The binder covers a mostly helical patch on a DNA-binding helix-turn-helix protein from [Clostridium] leptum, where nonpolar and aromatic side chains lie among charged ones. All structures and binding effects here are computed, and none has been tested by experiment.

Target: MKNLFGAILQELRKDHKITQKDLADILGVTSKTISNYETGSQFPDLLIIIKLAEYFDVNMDYLGGRTRISSKWETIEKGLEVNNLNLNLDDLLTLDNEDKKLIISFIKRLRKQKSYPQKNKNSI

Starting nanobody: QVQLVESGGGLVQPGRSLRLSCAASGYIVSKGYTAWYRQAPGKQRELVASIFSLGSTNYADSVKGRFTISRDNGKNTVYLQMNSLKPEDTAVYYCNVGAPTYWGQGTQVTVSS

Computed backbone of the complex, before any changes:
């Protein structure tokens, strides 16, 4: 049976090039406890999940496998800010579907035309 | 851009105290993870102490009872109070804010008689 939380945790840890012992020290647990989290033989309590989200700078829905978007809302808003334009997510969410489709198609074209890095350890 | 500036290091005798400071800009210490690491010559960098946004702290076994991590949210600064210093505490001490990782330049602490 696939353990979504454990797989996401292992991916995050490996992407940031830290060992299970390193992460254990960060959280104040044992290396075996981290191994158990990654295999699914032990599930962390809520406080450990909050610490993981803080340490890796990801939202908790990402850790739970409910979304592929790892960024916190504040980081997303800051990333959308351009020269005091004060764009926020409400501006995007209130667009009709045709305008959303236009924005998405423009983003896809720009990403194809520009040599943006492939997804790396510090993904968007 | 995140910048971390450590200060407070120096040369001290065994048994004395030092207080290290990590002044952060571009990162809000009250909303995230902050830690102190140290690295002695020829050794791997090791975690010394950490503090999470909700106030939870962790310490390396070698410093428990002697070192205290704290923060001043108004100054956006994290501190490491180091008491009862020993020669084995000699290292460069670094401030860190987790992953993605930002490090300060480090501050030298030397404990020698």

Numbering runs sequentially along each chain, not by an antibody scheme. At the start, the binder's Tyr33 (CDR1) rests on target Ile26 and Tyr55, and its framework Leu47 on target Asp25. In CDR2, Phe52 lies against the target's Lys51 and Glu54, while Ser53, Ser56 and Asn58 hydrogen-bond to Glu54, Lys51 and the Ile26 backbone, respectively. In CDR3, Ala99 touches target His16 and Phe56 and makes a backbone hydrogen bond with Tyr55.

Every mutation is in the binder, and each mutant is compared with the working design, the best so far.

## Mutant 1

Ser50→Asn, in CDR2, raises predicted affinity. Serine only grazes target Ile26, whereas asparagine hydrogen-bonds to its backbone, and binder Phe52 gains contact with the same residue. The longer polar side chain probably reaches a partner that serine cannot. This becomes the working design.

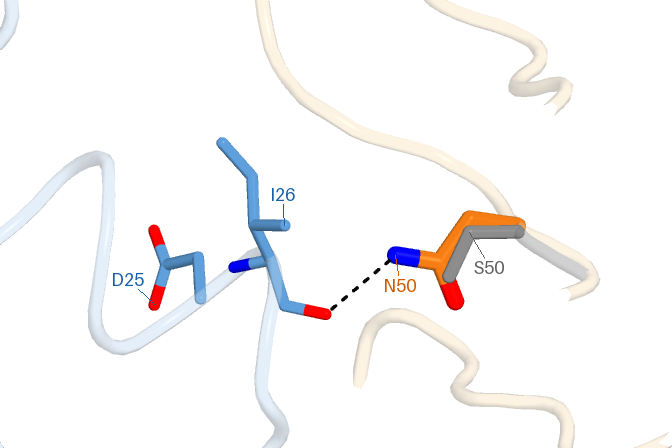
Ser50→Asn beside Asp25 and Ile26, with the old side chain gray, the new one orange and target residues blue. These views use one predicted model apiece and draw its polar contacts as dashes; the text goes by what most predictions agree on, which may be fewer bonds.

## Mutant 2

With Asn50→Ser + Pro100→Ile, predicted affinity falls. The reversion gives up the hydrogen bond to target Ile26, which may be explanation enough. In CDR3, proline skims target Asp57 and isoleucine finds no lasting partner, although binder Ala99 now leans on target Tyr55.

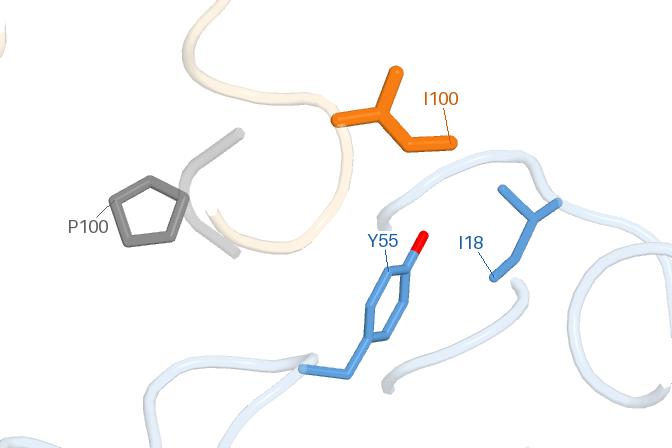
Pro100→Ile near target Ile18 and Tyr55, with the old binder laid onto the new pose.

## Mutant 3

Ser53→Asn + Gly98→Asp underperforms badly in silico. Asn53 keeps the backbone hydrogen bond to target Glu54, but its side chain merely rests there, where serine's hydroxyl bonded. In CDR3, Asp98 bonds to target His16 and presses on Tyr55, while binder Ala99 loses its hold on His16, Tyr55 and Phe56. Either mutation could be responsible.

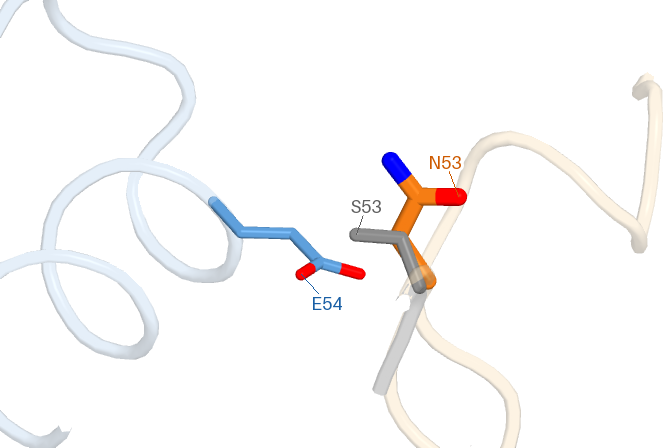
Ser53→Asn beside target Glu54.

## Mutant 4

Tyr33→Thr sends predicted affinity sharply down. The tyrosine ring covers target Ile26 and Tyr55, and with threonine the model finds no reliable binding arrangement. A short, branched side chain presumably cannot replace that broad nonpolar contact.

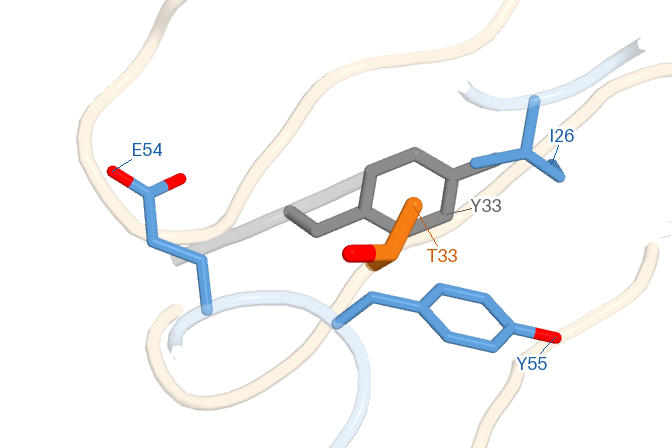
Tyr33→Thr with target Ile26, Glu54 and Tyr55.

## Mutant 5

For Tyr33→Asn + Leu54→Arg, predicted affinity falls steeply. The complex is too uncertain for new contacts to be read. The ring over target Ile26 and Tyr55 is gone again, and a charge replaces a CDR2 leucine that brushes target Ile50. Losing the ring may suffice, but arginine's share is unknown.

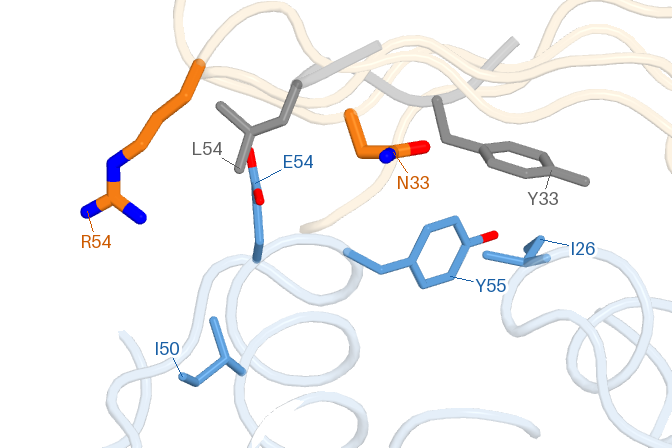
Tyr33→Asn + Leu54→Arg with target Ile26, Ile50, Glu54 and Tyr55.

## Mutant 6

Ser56→Asn + Asn58→Asp falls far short of the working design in silico. Position 56 loses its hydrogen bond to target Lys51. Asp58 forms a salt bridge with that lysine but gives up the bond to the Ile26 backbone, plausibly because a carboxylate lacks asparagine's donor group. The new charge pair apparently does not repay these losses.

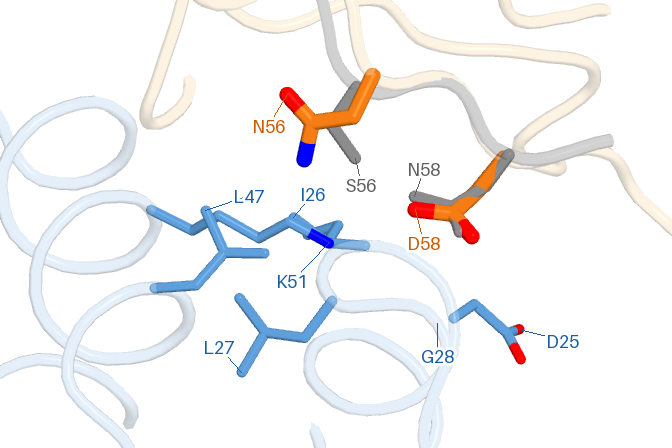
Ser56→Asn + Asn58→Asp near target Asp25 to Gly28, Leu47 and Lys51.

## Mutant 7

Phe52→Ser + Ser53→Leu brings a large fall in predicted affinity. The binder adopts a different pose. Ser52 only skirts the target's Asp25 to Gly28, where phenylalanine lay against Ile26, Lys51 and Glu54. Leu53 leaves Glu54 to pack among Ile26, Leu27, Lys51 and Tyr55, with a backbone bond to Ile26. The original ring and hydroxyl may together hold CDR2 in register.

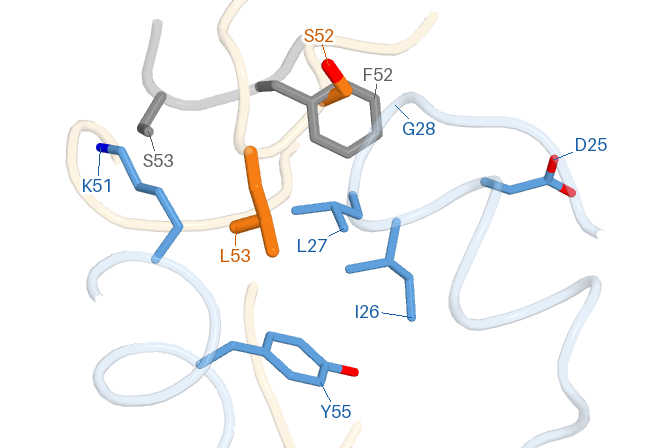
Phe52→Ser + Ser53→Leu near target Asp25 to Gly28, Lys51 and Tyr55, with the old binder laid onto the new pose.

## Mutant 8

Tyr33→Phe + Pro100→Glu underperforms by a wide margin in silico. Phe33 still covers target Ile26 and Tyr55 and also meets Glu54, but the pose shifts and binder Phe52 leaves Ile26. Glu100 sits close to target Asp22, so repulsion is a plausible cause, though the missing tyrosine hydroxyl cannot be excluded.

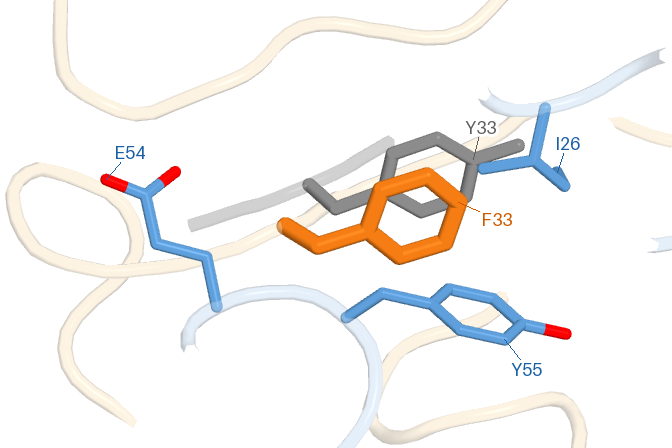
Tyr33→Phe with target Ile26, Glu54 and Tyr55.

## Mutant 9

Predicted affinity drops heavily with Asn58→Asp + Ala99→Thr. No dependable pose emerges. Aspartate removes the amide that bonds to the target's Ile26 backbone, and threonine adds bulk where alanine fits against His16, Tyr55 and Phe56. Asp58 also appears in mutant 6, which makes it a suspect, but it is not tested alone.

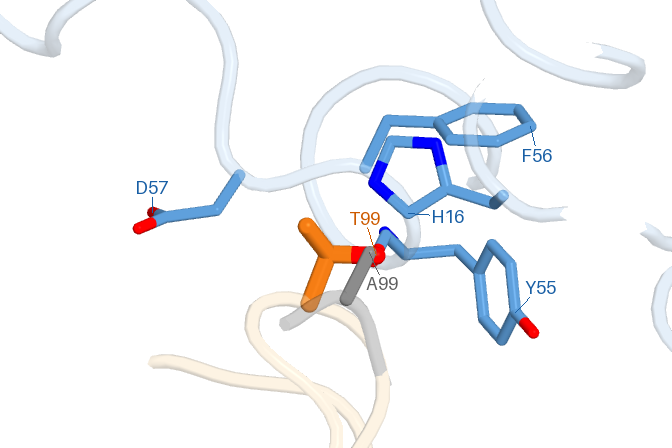
Ala99→Thr with target His16, Tyr55, Phe56 and Asp57.

## Mutant 10

Gly32→Gln + Gly98→Lys outperforms the working design in silico. In CDR1, Gln32 grazes target Glu54 just as glycine does. Lys98 lies along target Tyr55, which glycine hardly reaches, and its positive charge may suit the nearby acidic residues. Binder Ala99 gains target Asp57 but loses His16 and its backbone bond to Tyr55, while binder Phe52 leaves Ile26. The mutations' separate effects are unknown, and both are carried forward.

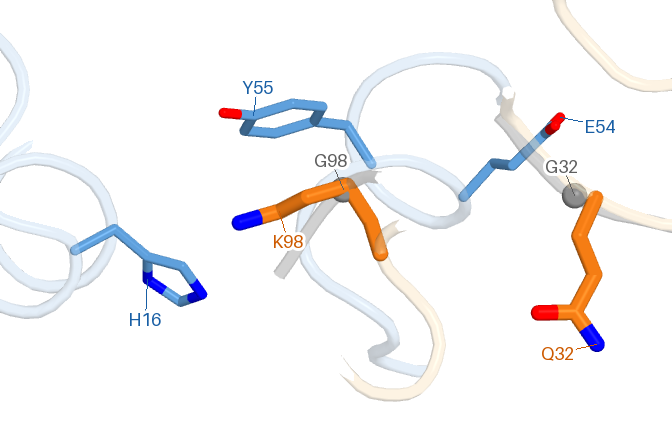
Gly32→Gln + Gly98→Lys with target His16, Glu54 and Tyr55.

## Mutant 11

Ser56→Arg makes predicted affinity plunge. Serine hydrogen-bonds to target Lys51, whereas the arginine mutant cannot be placed with confidence. A long, positive side chain next to that lysine would be expected to crowd and repel it.

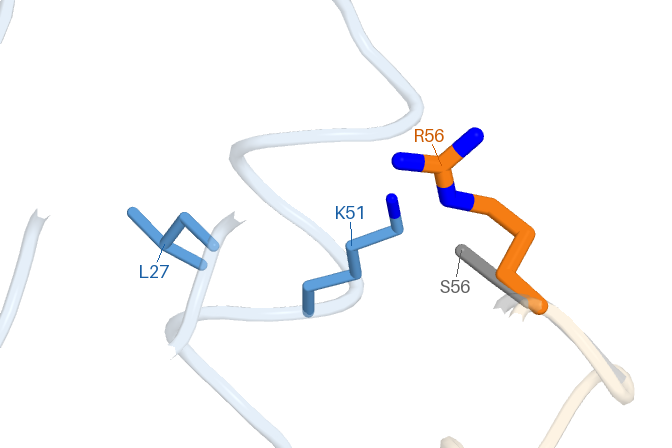
Ser56→Arg near target Leu27 and Lys51, with the mutant laid onto the earlier design's pose.

## Mutant 12

With Phe52→Leu, predicted affinity falls a long way. Leucine still touches target Lys51 and Glu54, but the pose shifts. Binder Tyr33 loses its packing and backbone bond with Glu54, and binder Leu47 leaves target Ile26. New hydrogen bonds, from binder Tyr37 and Asn50 to Asp25 and from binder Leu54 to Glu54, do not compensate. The flat ring seems to set the seating of the wider interface.

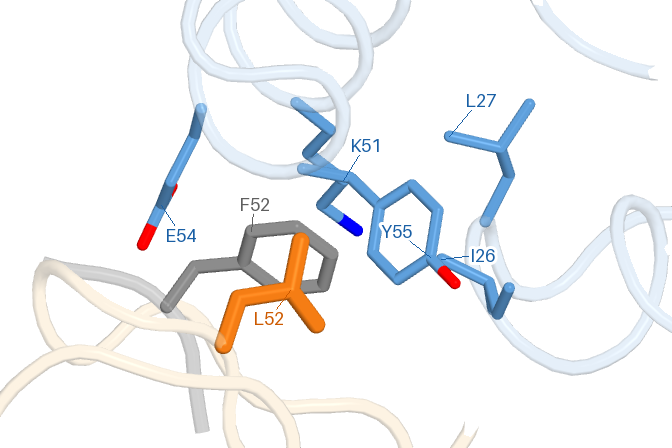
Phe52→Leu among target Ile26, Leu27, Lys51, Glu54 and Tyr55.

## Mutant 13

Predicted affinity rises with Thr34→Ser + Ala99→Gly. Position 34, in CDR1, has no steady target contact in either form. Gly99 gives up alanine's contact with target Asp57 and only brushes Tyr55. Binder Pro100 now settles on target His16 and Tyr55, while Lys98 comes off Tyr55. Glycine's flexibility may let CDR3 refit, though Ser34 could help indirectly. Both mutations enter the working design.

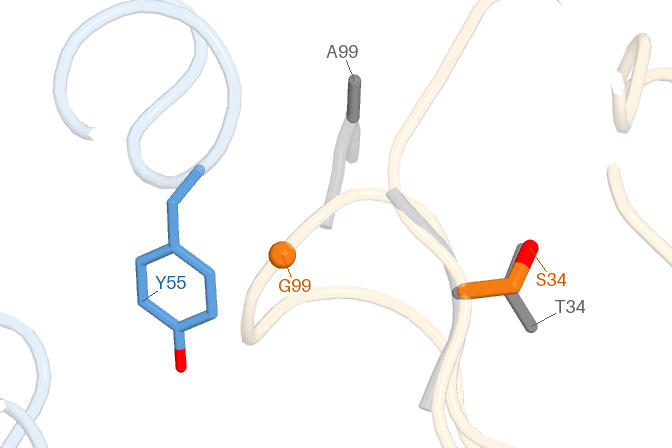
Thr34→Ser + Ala99→Gly with target Tyr55, the old binder laid onto the new pose.

## Mutant 14

Tyr33→Gly + Leu54→Met underperforms in silico. Gly33 keeps the backbone hydrogen bond to target Glu54 but loses the ring's packing on Ile26, Glu54 and Tyr55. Met54 lacks even leucine's faint contact with target Ile50. Binder Gln32 and Lys98 make new contacts with target Asp57, and binder Asn50 with Ile26, which may cushion the loss.

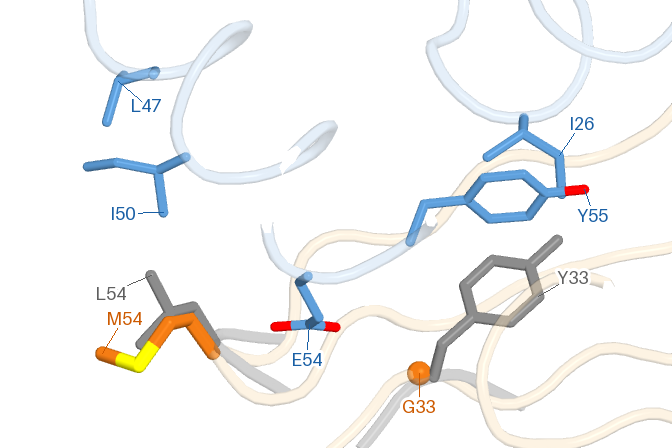
Tyr33→Gly + Leu54→Met with target Ile26, Leu47, Ile50, Glu54 and Tyr55.

## Mutant 15

Tyr33→Trp lowers predicted affinity greatly. Tryptophan retains the packing on target Ile26 and Tyr55 and the backbone bond to Glu54, losing only its packing against Glu54. So small a change in contacts hardly explains the result, but being aromatic is evidently not enough here.

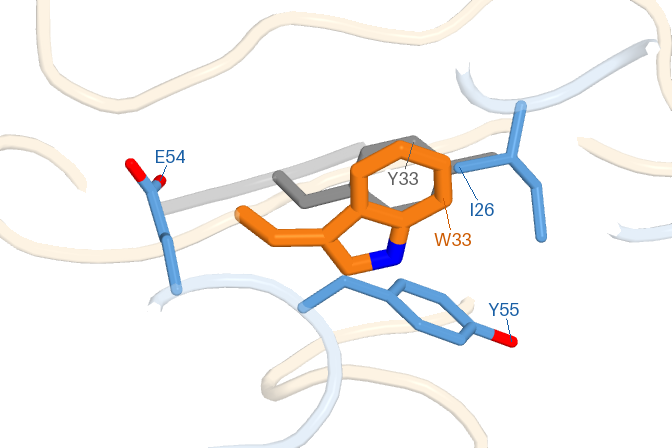
Tyr33→Trp with target Ile26, Glu54 and Tyr55.

## Mutant 16

Under Ser53→His, predicted affinity declines. The backbone hydrogen bond to target Glu54 survives, but the side-chain bond disappears, as it does with asparagine in mutant 3. A small hydroxyl seems better placed to meet this carboxylate than a larger polar group.

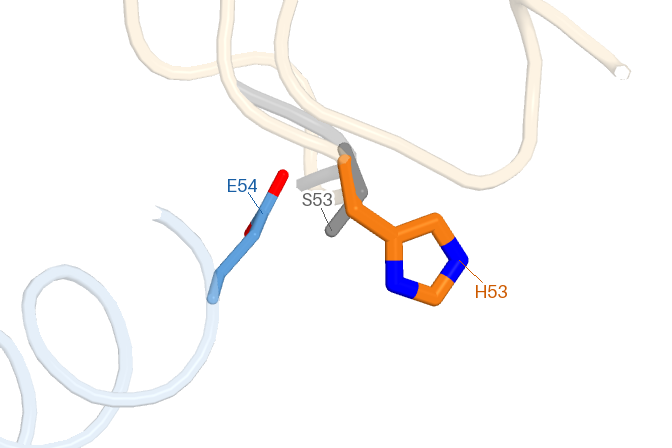
Ser53→His beside target Glu54.

## Mutant 17

Asn50→Ile + Lys98→Asn trails the working design in silico. Isoleucine's side chain cannot hydrogen-bond to the target's Ile26 backbone. In the working design Lys98 forms a salt bridge with target Asp57, which neutral Asn98 scarcely touches. Binder Tyr33 also leaves Ile26 and Pro100 leaves Tyr55, and a new bond from binder Asn58 to the target's Leu27 backbone does not appear to offset these losses.

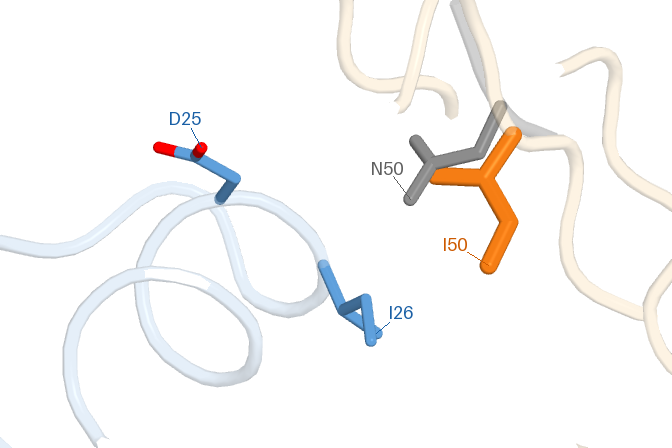
Asn50→Ile beside target Asp25 and Ile26.

## Mutant 18

Tyr33→Leu + Asn50→Leu produces a steep fall in predicted affinity. Leu33 keeps its contacts with target Glu54 and Tyr55 but no longer reaches Ile26. Leu50 packs on Ile26 in place of asparagine's hydrogen bond. Nonpolar contact alone seems a poor substitute, although the two mutations cannot be separated.

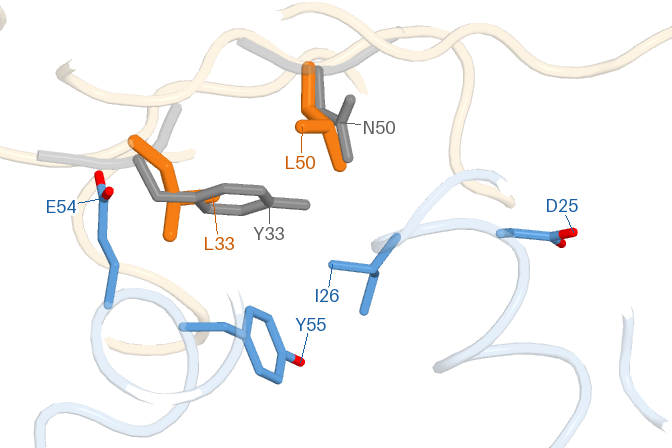
Tyr33→Leu + Asn50→Leu with target Asp25, Ile26, Glu54 and Tyr55.

## What the target wants

The best design overall is mutant 13, which carries Gly32→Gln + Thr34→Ser + Ser50→Asn + Gly98→Lys + Ala99→Gly. It far outperforms the starting nanobody in silico, and its interface is modelled with confidence.

Final design: QVQLVESGGGLVQPGRSLRLSCAASGYIVSKQYSAWYRQAPGKQRELVANIFSLGSTNYADSVKGRFTISRDNGKNTVYLQMNSLKPEDTAVYYCNVKGPTYWGQGTQVTVSS

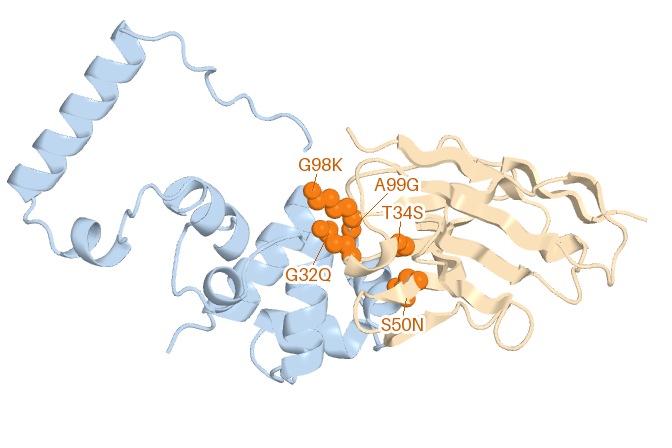
The whole final complex, with the target pale blue, the binder pale orange and side chains that differ from the start as orange spheres.

The predictions favor two particular rings on the binder: Tyr33 across the target's Ile26, Glu54 and Tyr55, and Phe52 against its Lys51 and Glu54. Around these they favor compact, neutral hydrogen-bonding groups, with Asn50 and Asn58 addressing the target's Ile26 backbone, Ser53 its Glu54 and Ser56 its Lys51. In CDR3, the preferred arrangement has Lys98 paired with target Asp57, a flexible Gly99, and Pro100 resting on target His16 and Tyr55, though this evidence comes from paired mutations.

The same predictions argue against resizing either ring, enlarging the serines at binder positions 53 and 56, or putting a nonpolar side chain at 50. Acidic residues at binder positions 58, 98 and 100 also look unpromising, although each is seen only alongside another mutation.